# An antibody Fv against a Pelagibacterium receiver domain

The target was a response regulator receiver domain-containing protein from Pelagibacterium, and the sequence used may represent only one domain of it.

Target sequence: MDVSAGMLAGKRVLVVEDEVMIAYDVAASLTEAGALVVGPCTTVEQAYTVAQTEEIDVALLDVDVAGREVFPVAEVLDRRRIAFMFYTGRPQRERLTADFAHAPVCTKPVRLETLVEALAVLARVPA

Starting Fv, heavy and light chains: VH: QVQLQQWGAGLLKPSETLSLTCGVYGESLSGYIWSWVRQPPGKRLEWIGEIFYRQNPLYHPSLKSRVTISLDMSKNQFSLNLTSVTAADTAVYFCARSKILEGFGFHPWGQGTLVTVSS VL: DIQMTQSPSFVSASVGDRVTITCRASQGIGSLLAWYQQKPGKAPKLVIYAADNLQSGVPSRFSGSGSGTEFTLTISSLQPEDFATYYCQHFTLTTSFGQGTKLEIK

Predicted structure:
Amino acid sequence: MDVSAGMLAGKRVLVVEDEVMIAYDVAASLTEAGALVVGPCTTVEQAYTVAQTEEIDVALLDVDVAGREVFPVAEVLDRRRIAFMFYTGRPQRERLTADFAHAPVCTKPVRLETLVEALAVLARVPA
Amino acid sequence: QVQLQQWGAGLLKPSETLSLTCGVYGESLSGYIWSWVRQPPGKRLEWIGEIFYRQNPLYHPSLKSRVTISLDMSKNQFSLNLTSVTAADTAVYFCARSKILEGFGFHPWGQGTLVTVSS
Amino acid sequence: DIQMTQSPSFVSASVGDRVTITCRASQGIGSLLAWYQQKPGKAPKLVIYAADNLQSGVPSRFSGSGSGTEFTLTISSLQPEDFATYYCQHFTLTTSFGQGTKLEIK
Repeated sequence: MDVSAGMLAGKRVLVVEDEVMIAYDVAASLTEAGALVVGPCTTVEQAYTVAQTEEIDVALLDVDVAGREVFPVAEVLDRRRIAFMFYTGRPQRERLTADFAHAPVCTKPVRLETLVEALAVLARVPA
Repeated sequence: QVQLQQWGAGLLKPSETLSLTCGVYGESLSGYIWSWVRQPPGKRLEWIGEIFYRQNPLYHPSLKSRVTISLDMSKNQFSLNLTSVTAADTAVYFCARSKILEGFGFHPWGQGTLVTVSS
Repeated sequence: DIQMTQSPSFVSASVGDRVTITCRASQGIGSLLAWYQQKPGKAPKLVIYAADNLQSGVPSRFSGSGSGTEFTLTISSLQPEDFATYYCQHFTLTTSFGQGTKLEIK
């Protein structure tokens, strides 16, 4: 599928997702679009460390990651001015509307092309 | 129903600073990309730049040294400053919003402000 | 930067005609393309987003298609209110617009 090739060329994309098949499919689609995938991170602890230390242009965050909520990671990304969006099966979370209304929320499932396009739009903002 | 209304001075002399403000009514600034676009008389639309809440603004490379786009969250407004104007900056200036998840595209737009730079 | 080239530059057509306008990107942009209608003295109006999605409130006679480098806007049965200039726009690492297609109604 060459139509989306290069949309994320050279962009470093953090993926935080504990479901292995979802993480794999997302990472494959991002790589096909030219992204350098950071992760996928499968725990909040791993993601927190990565979000603090790695070069990241944009991030895709599941809200529930291995029994923990991802919000500490989102807070780090906000402090670093790194754009992110949530990709979750449970979008009715008070913190999403209270503290993270500025971040898009995408409800699982969607086509992977939809995620790639949204991330490409978000990744336009310089770090 | 979201509406954008813009204001600012429309007649400038060379070397002055263009300053426009766009008021956003019916929703918060957070969660969307806010852009300035201009159209010189009889010519195509030209994107100037954009700002996303808590992110650094992104500017067209040809204007980057002269342009500043800012958000004012308390007034629910965003602004455009373009320094050192010349006759080439004469255009109708528009503010616009774009969404992220439903594709992109500018909707809605402000009503437009004609800015004329004359000596 | 990505250059957007529209064709034709002008269309003269009658009410009821089918009109097709094309837009070519100098490199692949996926589906990150929008179409706008602009009438004299007015702000542009979004018609199509993400290449083929009809914006809310836009008549169903408008449709978009294409991906990658070649895109089309089609008006299936031209109406008098469709007289306007139409622009395509990409939204990738930067943003730029095509040069426009002026549609005149006979």

The site on the target combined a nonpolar helical face (Ala118, Val121, Leu122) with a neighboring loop and strand (His102 to Cys106). Around these lay Met7, Asp78, Arg81, Glu117 and Arg124. Antibody residues are labeled heavy or light and numbered sequentially along each chain.

All structures and binding effects described here are model predictions, and experiments might show something different. Each candidate was compared with the baseline, the best design up to that point, beginning with the starting Fv.

## Heavy Gly31→Leu + heavy Asn56→Leu

Heavy Gly31→Leu + heavy Asn56→Leu was predicted to be very harmful. In the baseline, heavy Gly31 grazed target Ala101 and His102, while heavy Asn56 hydrogen-bonded to target Arg81. Leucine adds bulk at the first position and cannot make a side-chain hydrogen bond at the second. The candidate could not be placed reliably on the target, so its new contacts were unknown, and neither mutation was kept.

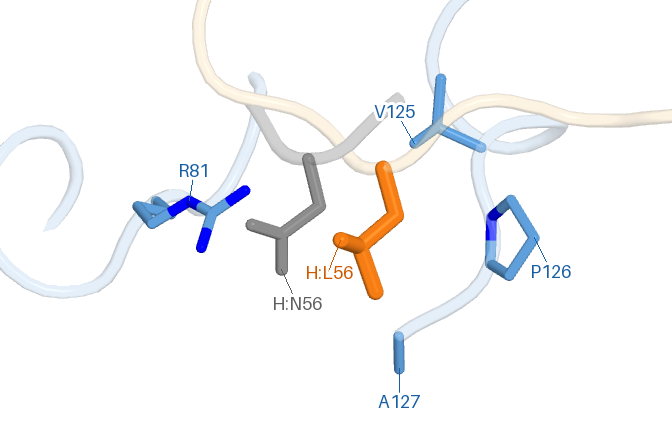
Heavy Asn56→Leu near target Arg81, Val125 and Pro126, with the old side chain in gray, the new one in orange and target residues in blue. Here and below, any dashes link polar atoms that lie close in one sampled model; the discussion ignores those that don't recur across predictions.

## Heavy Leu101→Phe + light Phe91→Asp

With heavy Leu101→Phe + light Phe91→Asp, predicted affinity fell sharply. Heavy Leu101 had rested on target Pro104, and light Phe91 on target Val121 and Arg124. Aspartate might seem a natural partner for arginine, but it also replaced a ring with a charge beside a nonpolar valine. No dependable binding geometry emerged, and the baseline stood.

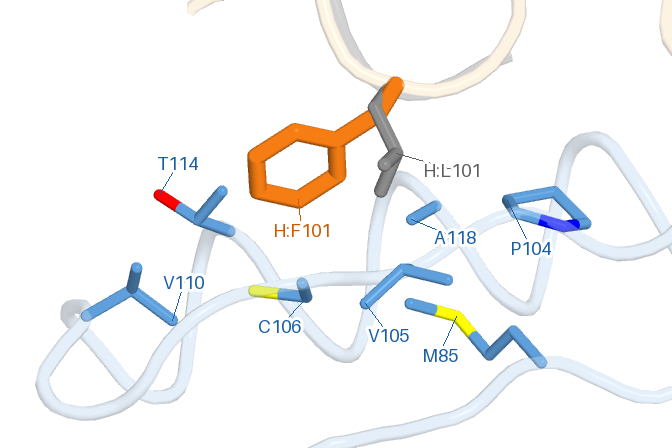
Heavy Leu101→Phe near target Met85, Pro104, Cys106 and Ala118.

## Heavy Leu58→Ile + light Thr95→Asn

Heavy Leu58→Ile + light Thr95→Asn left the modelled interaction about as strong as before. Heavy Ile58 kept the leucine's contacts with target Arg124 and Pro126 and added Val125. Light Asn95 hydrogen-bonded to target Arg124, which the threonine had only brushed. A new hydrogen bond may gain little when it replaces bonds to water. The pair was not carried forward.

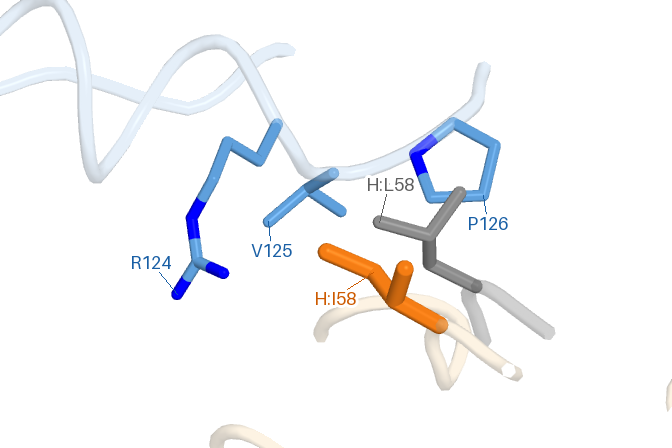
Heavy Leu58→Ile beside target Arg124, Val125 and Pro126.

## Heavy Leu58→His + light Leu32→Phe

The candidate with heavy Leu58→His + light Leu32→Phe came out far behind in the prediction and was dropped. Heavy Leu58 had lain against target Arg124 and Pro126, and light Leu32 against target Met7 and Glu117. Both gave way to rigid rings, one of them polar. Either might have fitted poorly, but the modelled complex was too uncertain to show which.

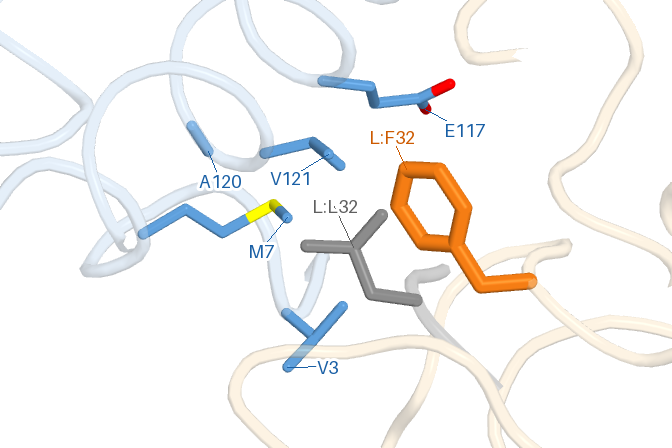
Light Leu32→Phe near target Val3, Met7, Glu117 and Val121.

## Light Leu93→Ile

Light Leu93→Ile was predicted to be harmless, though no real improvement. The leucine had only skimmed target Lys11 and Arg124. The isoleucine hydrogen-bonded to target Arg124 through its backbone, and heavy Phe104 settled against target Val121. A backbone bond needs no particular side chain, and this one probably reflected a small shift in the loop. The baseline was unchanged.

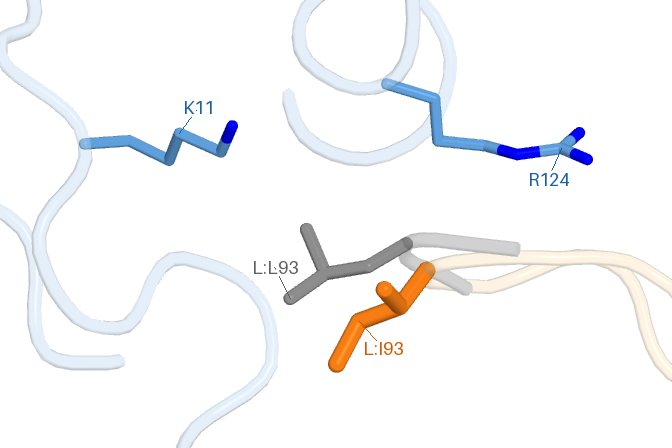
Light Leu93→Ile near target Lys11 and Arg124.

## Heavy Leu101→Ser + light Leu93→Tyr

Heavy Leu101→Ser + light Leu93→Tyr was expected to reduce affinity greatly, and it left the binding mode unresolved. Serine is small and polar, a poor substitute for the leucine that covered target Pro104. Tyrosine added a large ring where light Leu93 had made only glancing contact. The loss of nonpolar cover was a plausible cause, but the two effects were not separated, and both mutations were discarded.

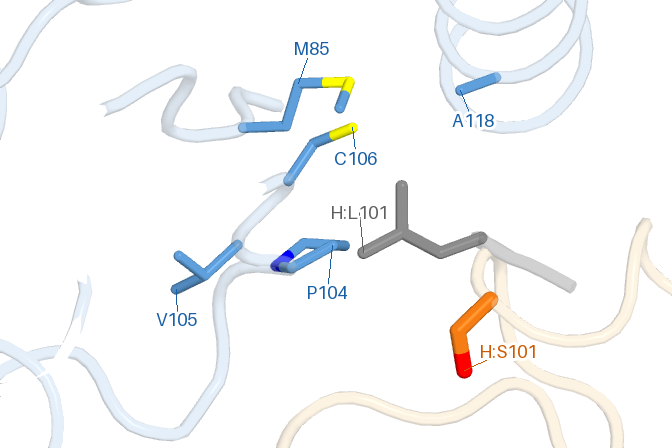
Heavy Leu101→Ser near target Met85, Pro104 and Cys106.

## Heavy Gly31→Asn + light Leu93→Asn + light Thr94→Trp

For heavy Gly31→Asn + light Leu93→Asn + light Thr94→Trp, predicted affinity hardly moved. Heavy Asn31 just reached target Ala101, light Asn93 made a backbone hydrogen bond to target Arg124, and light Trp94 found no lasting partner.

Elsewhere, heavy Asn56 bonded to the backbone of target Ala127 and heavy Phe104 met target Val121. Heavy Ser30, Phe52 and Ile100 lost their packing with target His102, Leu122 and Val121, respectively. Gains and losses may have cancelled, and the baseline remained.

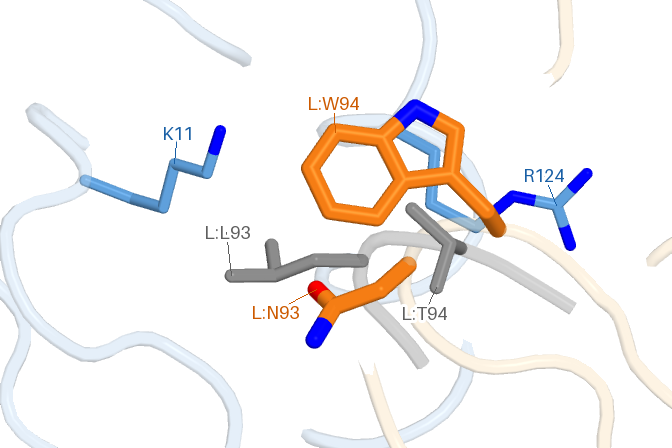
Light Leu93→Asn + light Thr94→Trp near target Lys11 and Arg124.

## Heavy Leu101→Phe

On its own, heavy Leu101→Phe made the modelled interaction weaker and was not kept. The ring extended beyond target Pro104 to Met85, Cys106 and Ala118, and heavy Phe52 gained target Val125. These added contacts did not explain the decline, although a rigid ring may fit this patch less comfortably than leucine. The setback was smaller than that of the earlier pair, suggesting that light Phe91→Asp had contributed there.

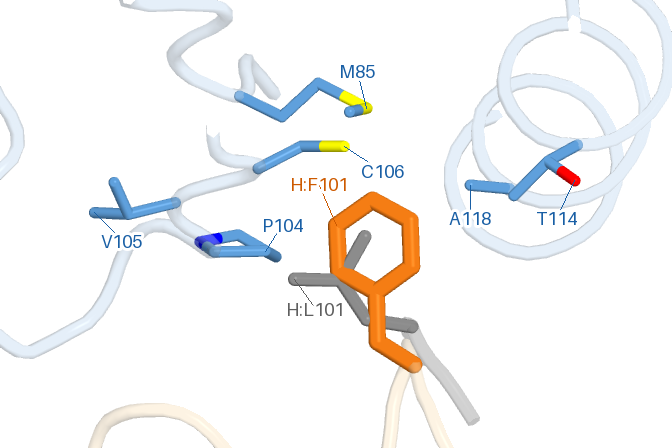
Heavy Leu101→Phe among target Met85, Pro104, Cys106 and Ala118.

## Heavy Tyr53→Ser + heavy Leu58→Ser + light Leu32→Phe

Heavy Tyr53→Ser + heavy Leu58→Ser + light Leu32→Phe came out well behind in the prediction, with no trustworthy placement on the target. The serines removed the ring that had lain on target His102 and the aliphatic chain that had covered target Arg124 and Pro126. Light Phe32, replacing the leucine beside target Met7 and Glu117, had now appeared in two large setbacks, though never alone. All three mutations were set aside.

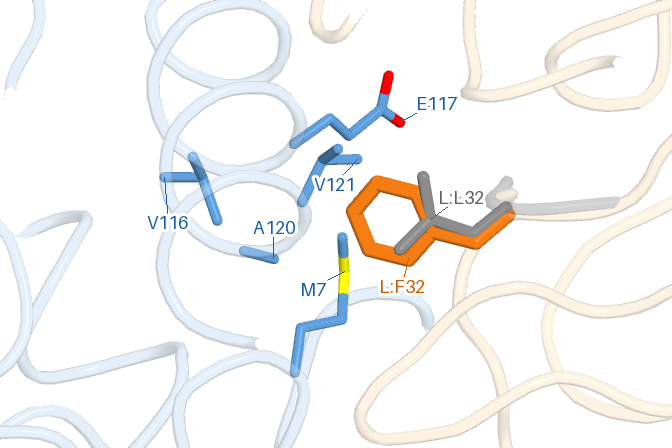
Light Leu32→Phe near target Met7, Glu117 and Val121, with the variant laid onto the earlier design's pose.

## Heavy Glu50→Asp

Heavy Glu50→Asp was predicted to be helpful and became the baseline. The salt bridge to target Arg124 persisted with a side chain shorter by one methylene. The backbone of heavy Arg54 now bonded to target Arg81, heavy Gln55 bonded to the backbone of target Leu122, and heavy Phe104 lay against target Val121. Heavy Leu58 lost target Pro126, and light Thr92 lost its backbone bond to target Arg124.

Since the charge was unchanged, the benefit probably came from geometry: the shorter acid may have let the surrounding loops seat better.

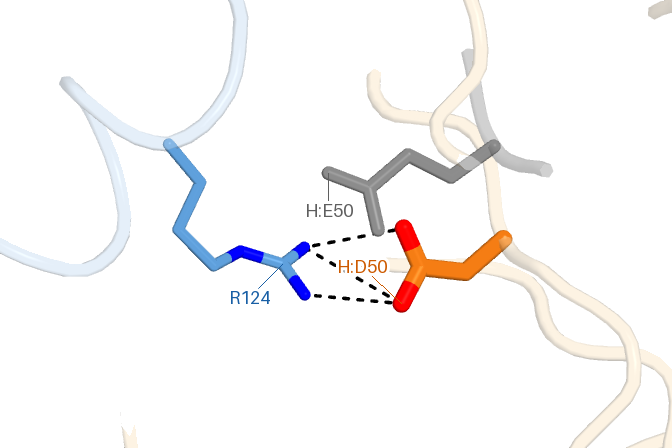
Heavy Glu50→Asp beside target Arg124.

## Heavy Phe52→Trp

With heavy Phe52→Trp, predicted affinity fell. Tryptophan still touched target Leu122, but heavy Arg54 and Gln55 lost their recently gained hydrogen bonds, and heavy Ile100 lost target Ala118. Heavy Gln55 picked up target Ala83, and light Gly30 and Ser31 made backbone bonds to target Val3 and Glu117, evidently without compensating. The larger ring may have nudged its loop out of position, and the baseline kept phenylalanine.

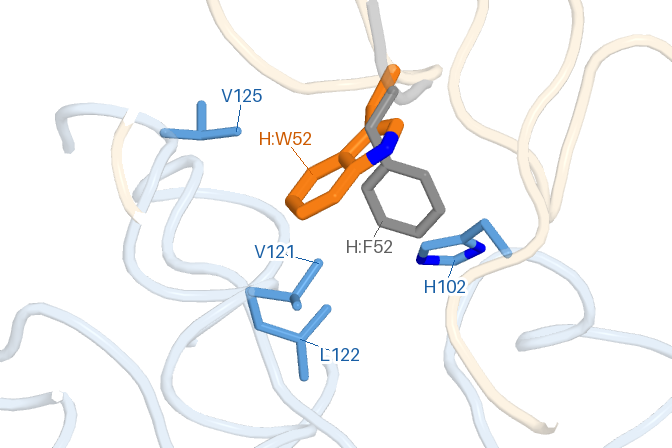
Heavy Phe52→Trp near target His102, Val121, Leu122 and Val125.

## Heavy Phe52→Tyr + light Leu32→Met

Heavy Phe52→Tyr + light Leu32→Met strengthened the modelled interaction, and both mutations entered the baseline. Heavy Tyr52 preserved the contact with target Leu122 and added a hydrogen bond to the backbone of target His102. Light Met32, flexible and unbranched, met target Met7 and Glu117 as leucine had. Heavy Arg54 lost its backbone bond to target Arg81.

Tyrosine offered the more visible explanation, adding a hydroxyl without tryptophan's width, but the methionine could have shared in the gain.

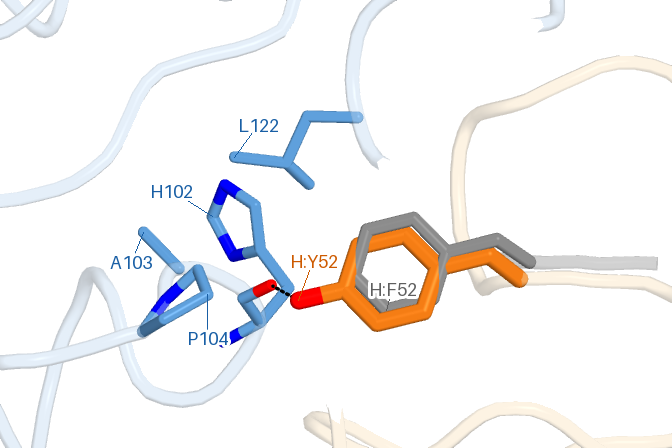
Heavy Phe52→Tyr near target His102, Pro104 and Leu122.

## Heavy Arg54→Lys + heavy Gln55→Tyr + light Leu93→Val

Heavy Arg54→Lys + heavy Gln55→Tyr + light Leu93→Val was expected to enhance affinity, and it became the baseline. Heavy Lys54 gave up the arginine's salt bridge to target Asp78 and its contact with His102, bonding instead to Arg81 through its backbone. Heavy Tyr55 lost the glutamine's bond to the target Leu122 backbone but spread across Arg81, Ile82, Ala83 and Val125. Light Val93 remained peripheral.

Light Ser31 also gained side-chain and backbone bonds to target Glu117, while heavy Ile100 lost target Ala118. Covering a largely nonpolar patch with an aromatic ring may have outweighed the lost salt bridge, although no mutation was tested alone.

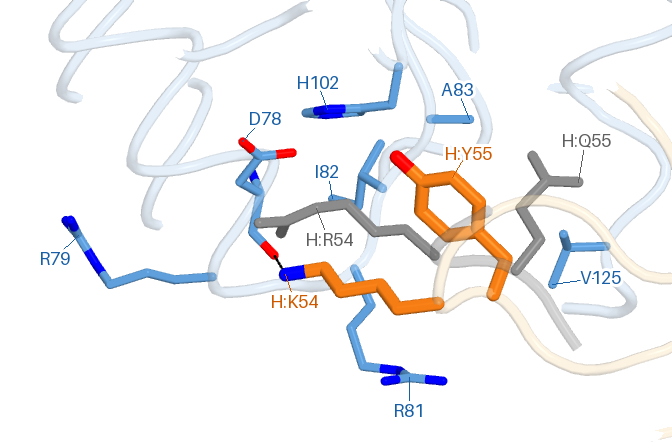
Heavy Gln55→Tyr + heavy Arg54→Lys near target Asp78, Arg81, Ile82, Ala83 and Val125.

## Light Ser31→Val + light Val93→Leu

Light Ser31→Val + light Val93→Leu came out behind in the prediction and was not adopted. Light Val31 traded the serine's hydrogen bonds to target Glu117 for packing against Val3, Met7 and Glu117, plus a backbone bond to Val3. Light Leu93 and Thr92 made backbone bonds to target Arg124. Heavy Lys54 and Ile100 gained target His102 and Ala118, while heavy Phe104 lost Glu117.

Because several side chains had been tolerated at light position 93, the likelier cost was covering the target's carboxylate while removing its hydroxyl partner.

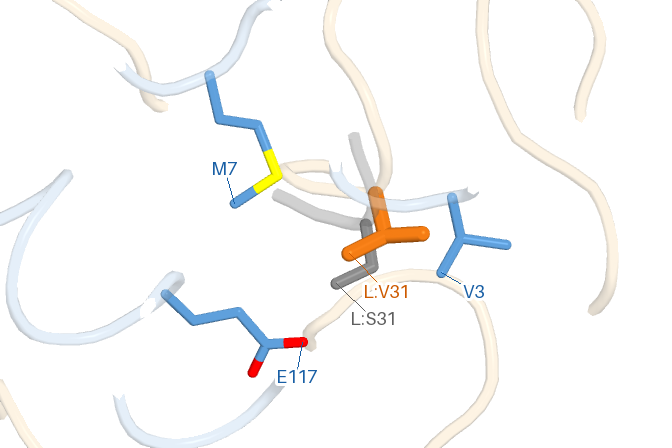
Light Ser31→Val near target Val3, Met7 and Glu117, with the old binder laid onto the new pose.

## Heavy Gly31→Leu + heavy Tyr52→Phe + heavy Phe104→Trp

Under heavy Gly31→Leu + heavy Tyr52→Phe + heavy Phe104→Trp, the modelled interaction became much weaker, and the baseline stood. Heavy Leu31 scarcely reached target Ala101. Heavy Phe52 touched target Leu122 and Val125 but could not bond to the His102 backbone. Heavy Trp104 retained target Val121 and lost Glu117.

Heavy Leu101 also lost target Cys106, and light Ser31 its backbone bond to target Glu117, while heavy Lys54 and light Thr92 gained contacts with target His102 and Arg124. Both the missing hydroxyl and the added bulk may have mattered. Heavy Leu31 had featured in an earlier large setback, again in company.

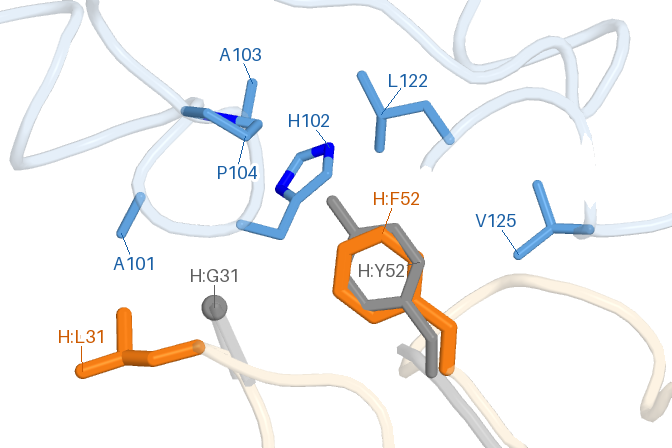
Heavy Tyr52→Phe + heavy Gly31→Leu near target Ala101, His102, Leu122 and Val125.

## The resulting Fv and the target's preferences

The best design carried heavy Glu50→Asp + Phe52→Tyr + Arg54→Lys + Gln55→Tyr and light Leu32→Met + Leu93→Val. It came out far ahead of the starting Fv in the prediction, with a confidently modelled interface.

Final sequence: VH: QVQLQQWGAGLLKPSETLSLTCGVYGESLSGYIWSWVRQPPGKRLEWIGDIYYKYNPLYHPSLKSRVTISLDMSKNQFSLNLTSVTAADTAVYFCARSKILEGFGFHPWGQGTLVTVSS VL: DIQMTQSPSFVSASVGDRVTITCRASQGIGSMLAWYQQKPGKAPKLVIYAADNLQSGVPSRFSGSGSGTEFTLTISSLQPEDFATYYCQHFTVTTSFGQGTKLEIK

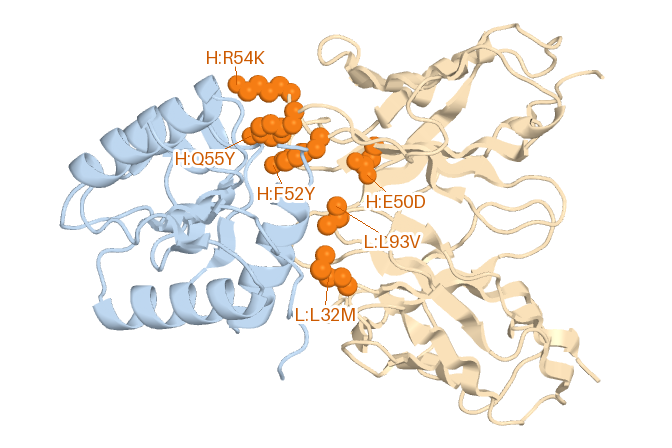
The whole final complex, with the target in pale blue, the binder in pale orange and the side chains that differ from the start as orange spheres.

The predictions favored nonpolar side chains of moderate size at the center: heavy Ile100, Leu101 and Phe104 over target Pro104, Cys106, Val121 and Leu122. Tyrosine suited the adjoining surface, with heavy Tyr52 joining target Leu122 to the His102 backbone, heavy Tyr53 lying on His102, and heavy Tyr55 covering Arg81 to Ala83 and Val125.

Around target Arg124, they favored a short acid at heavy position 50, flanked by nonpolar heavy Leu58 and light Phe91. Near target Glu117 and Met7, the preferred design had a hydroxyl at light position 31 and a flexible nonpolar chain at light position 32, with the light Gly30 backbone bonded to target Val3. The salt bridge to target Asp78 appeared dispensable, and light position 93 accepted several side chains.

The clearest changes to avoid were tryptophan at heavy position 52 and phenylalanine at heavy position 101, each predicted to be harmful alone. Combinations that put small polar or charged residues in place of packing side chains, or included heavy Leu31, light Val31 or light Phe32, were also disfavored, though individual blame remained uncertain. Additional contacts often brought no predicted gain, which suggests that size and polarity had to match each patch.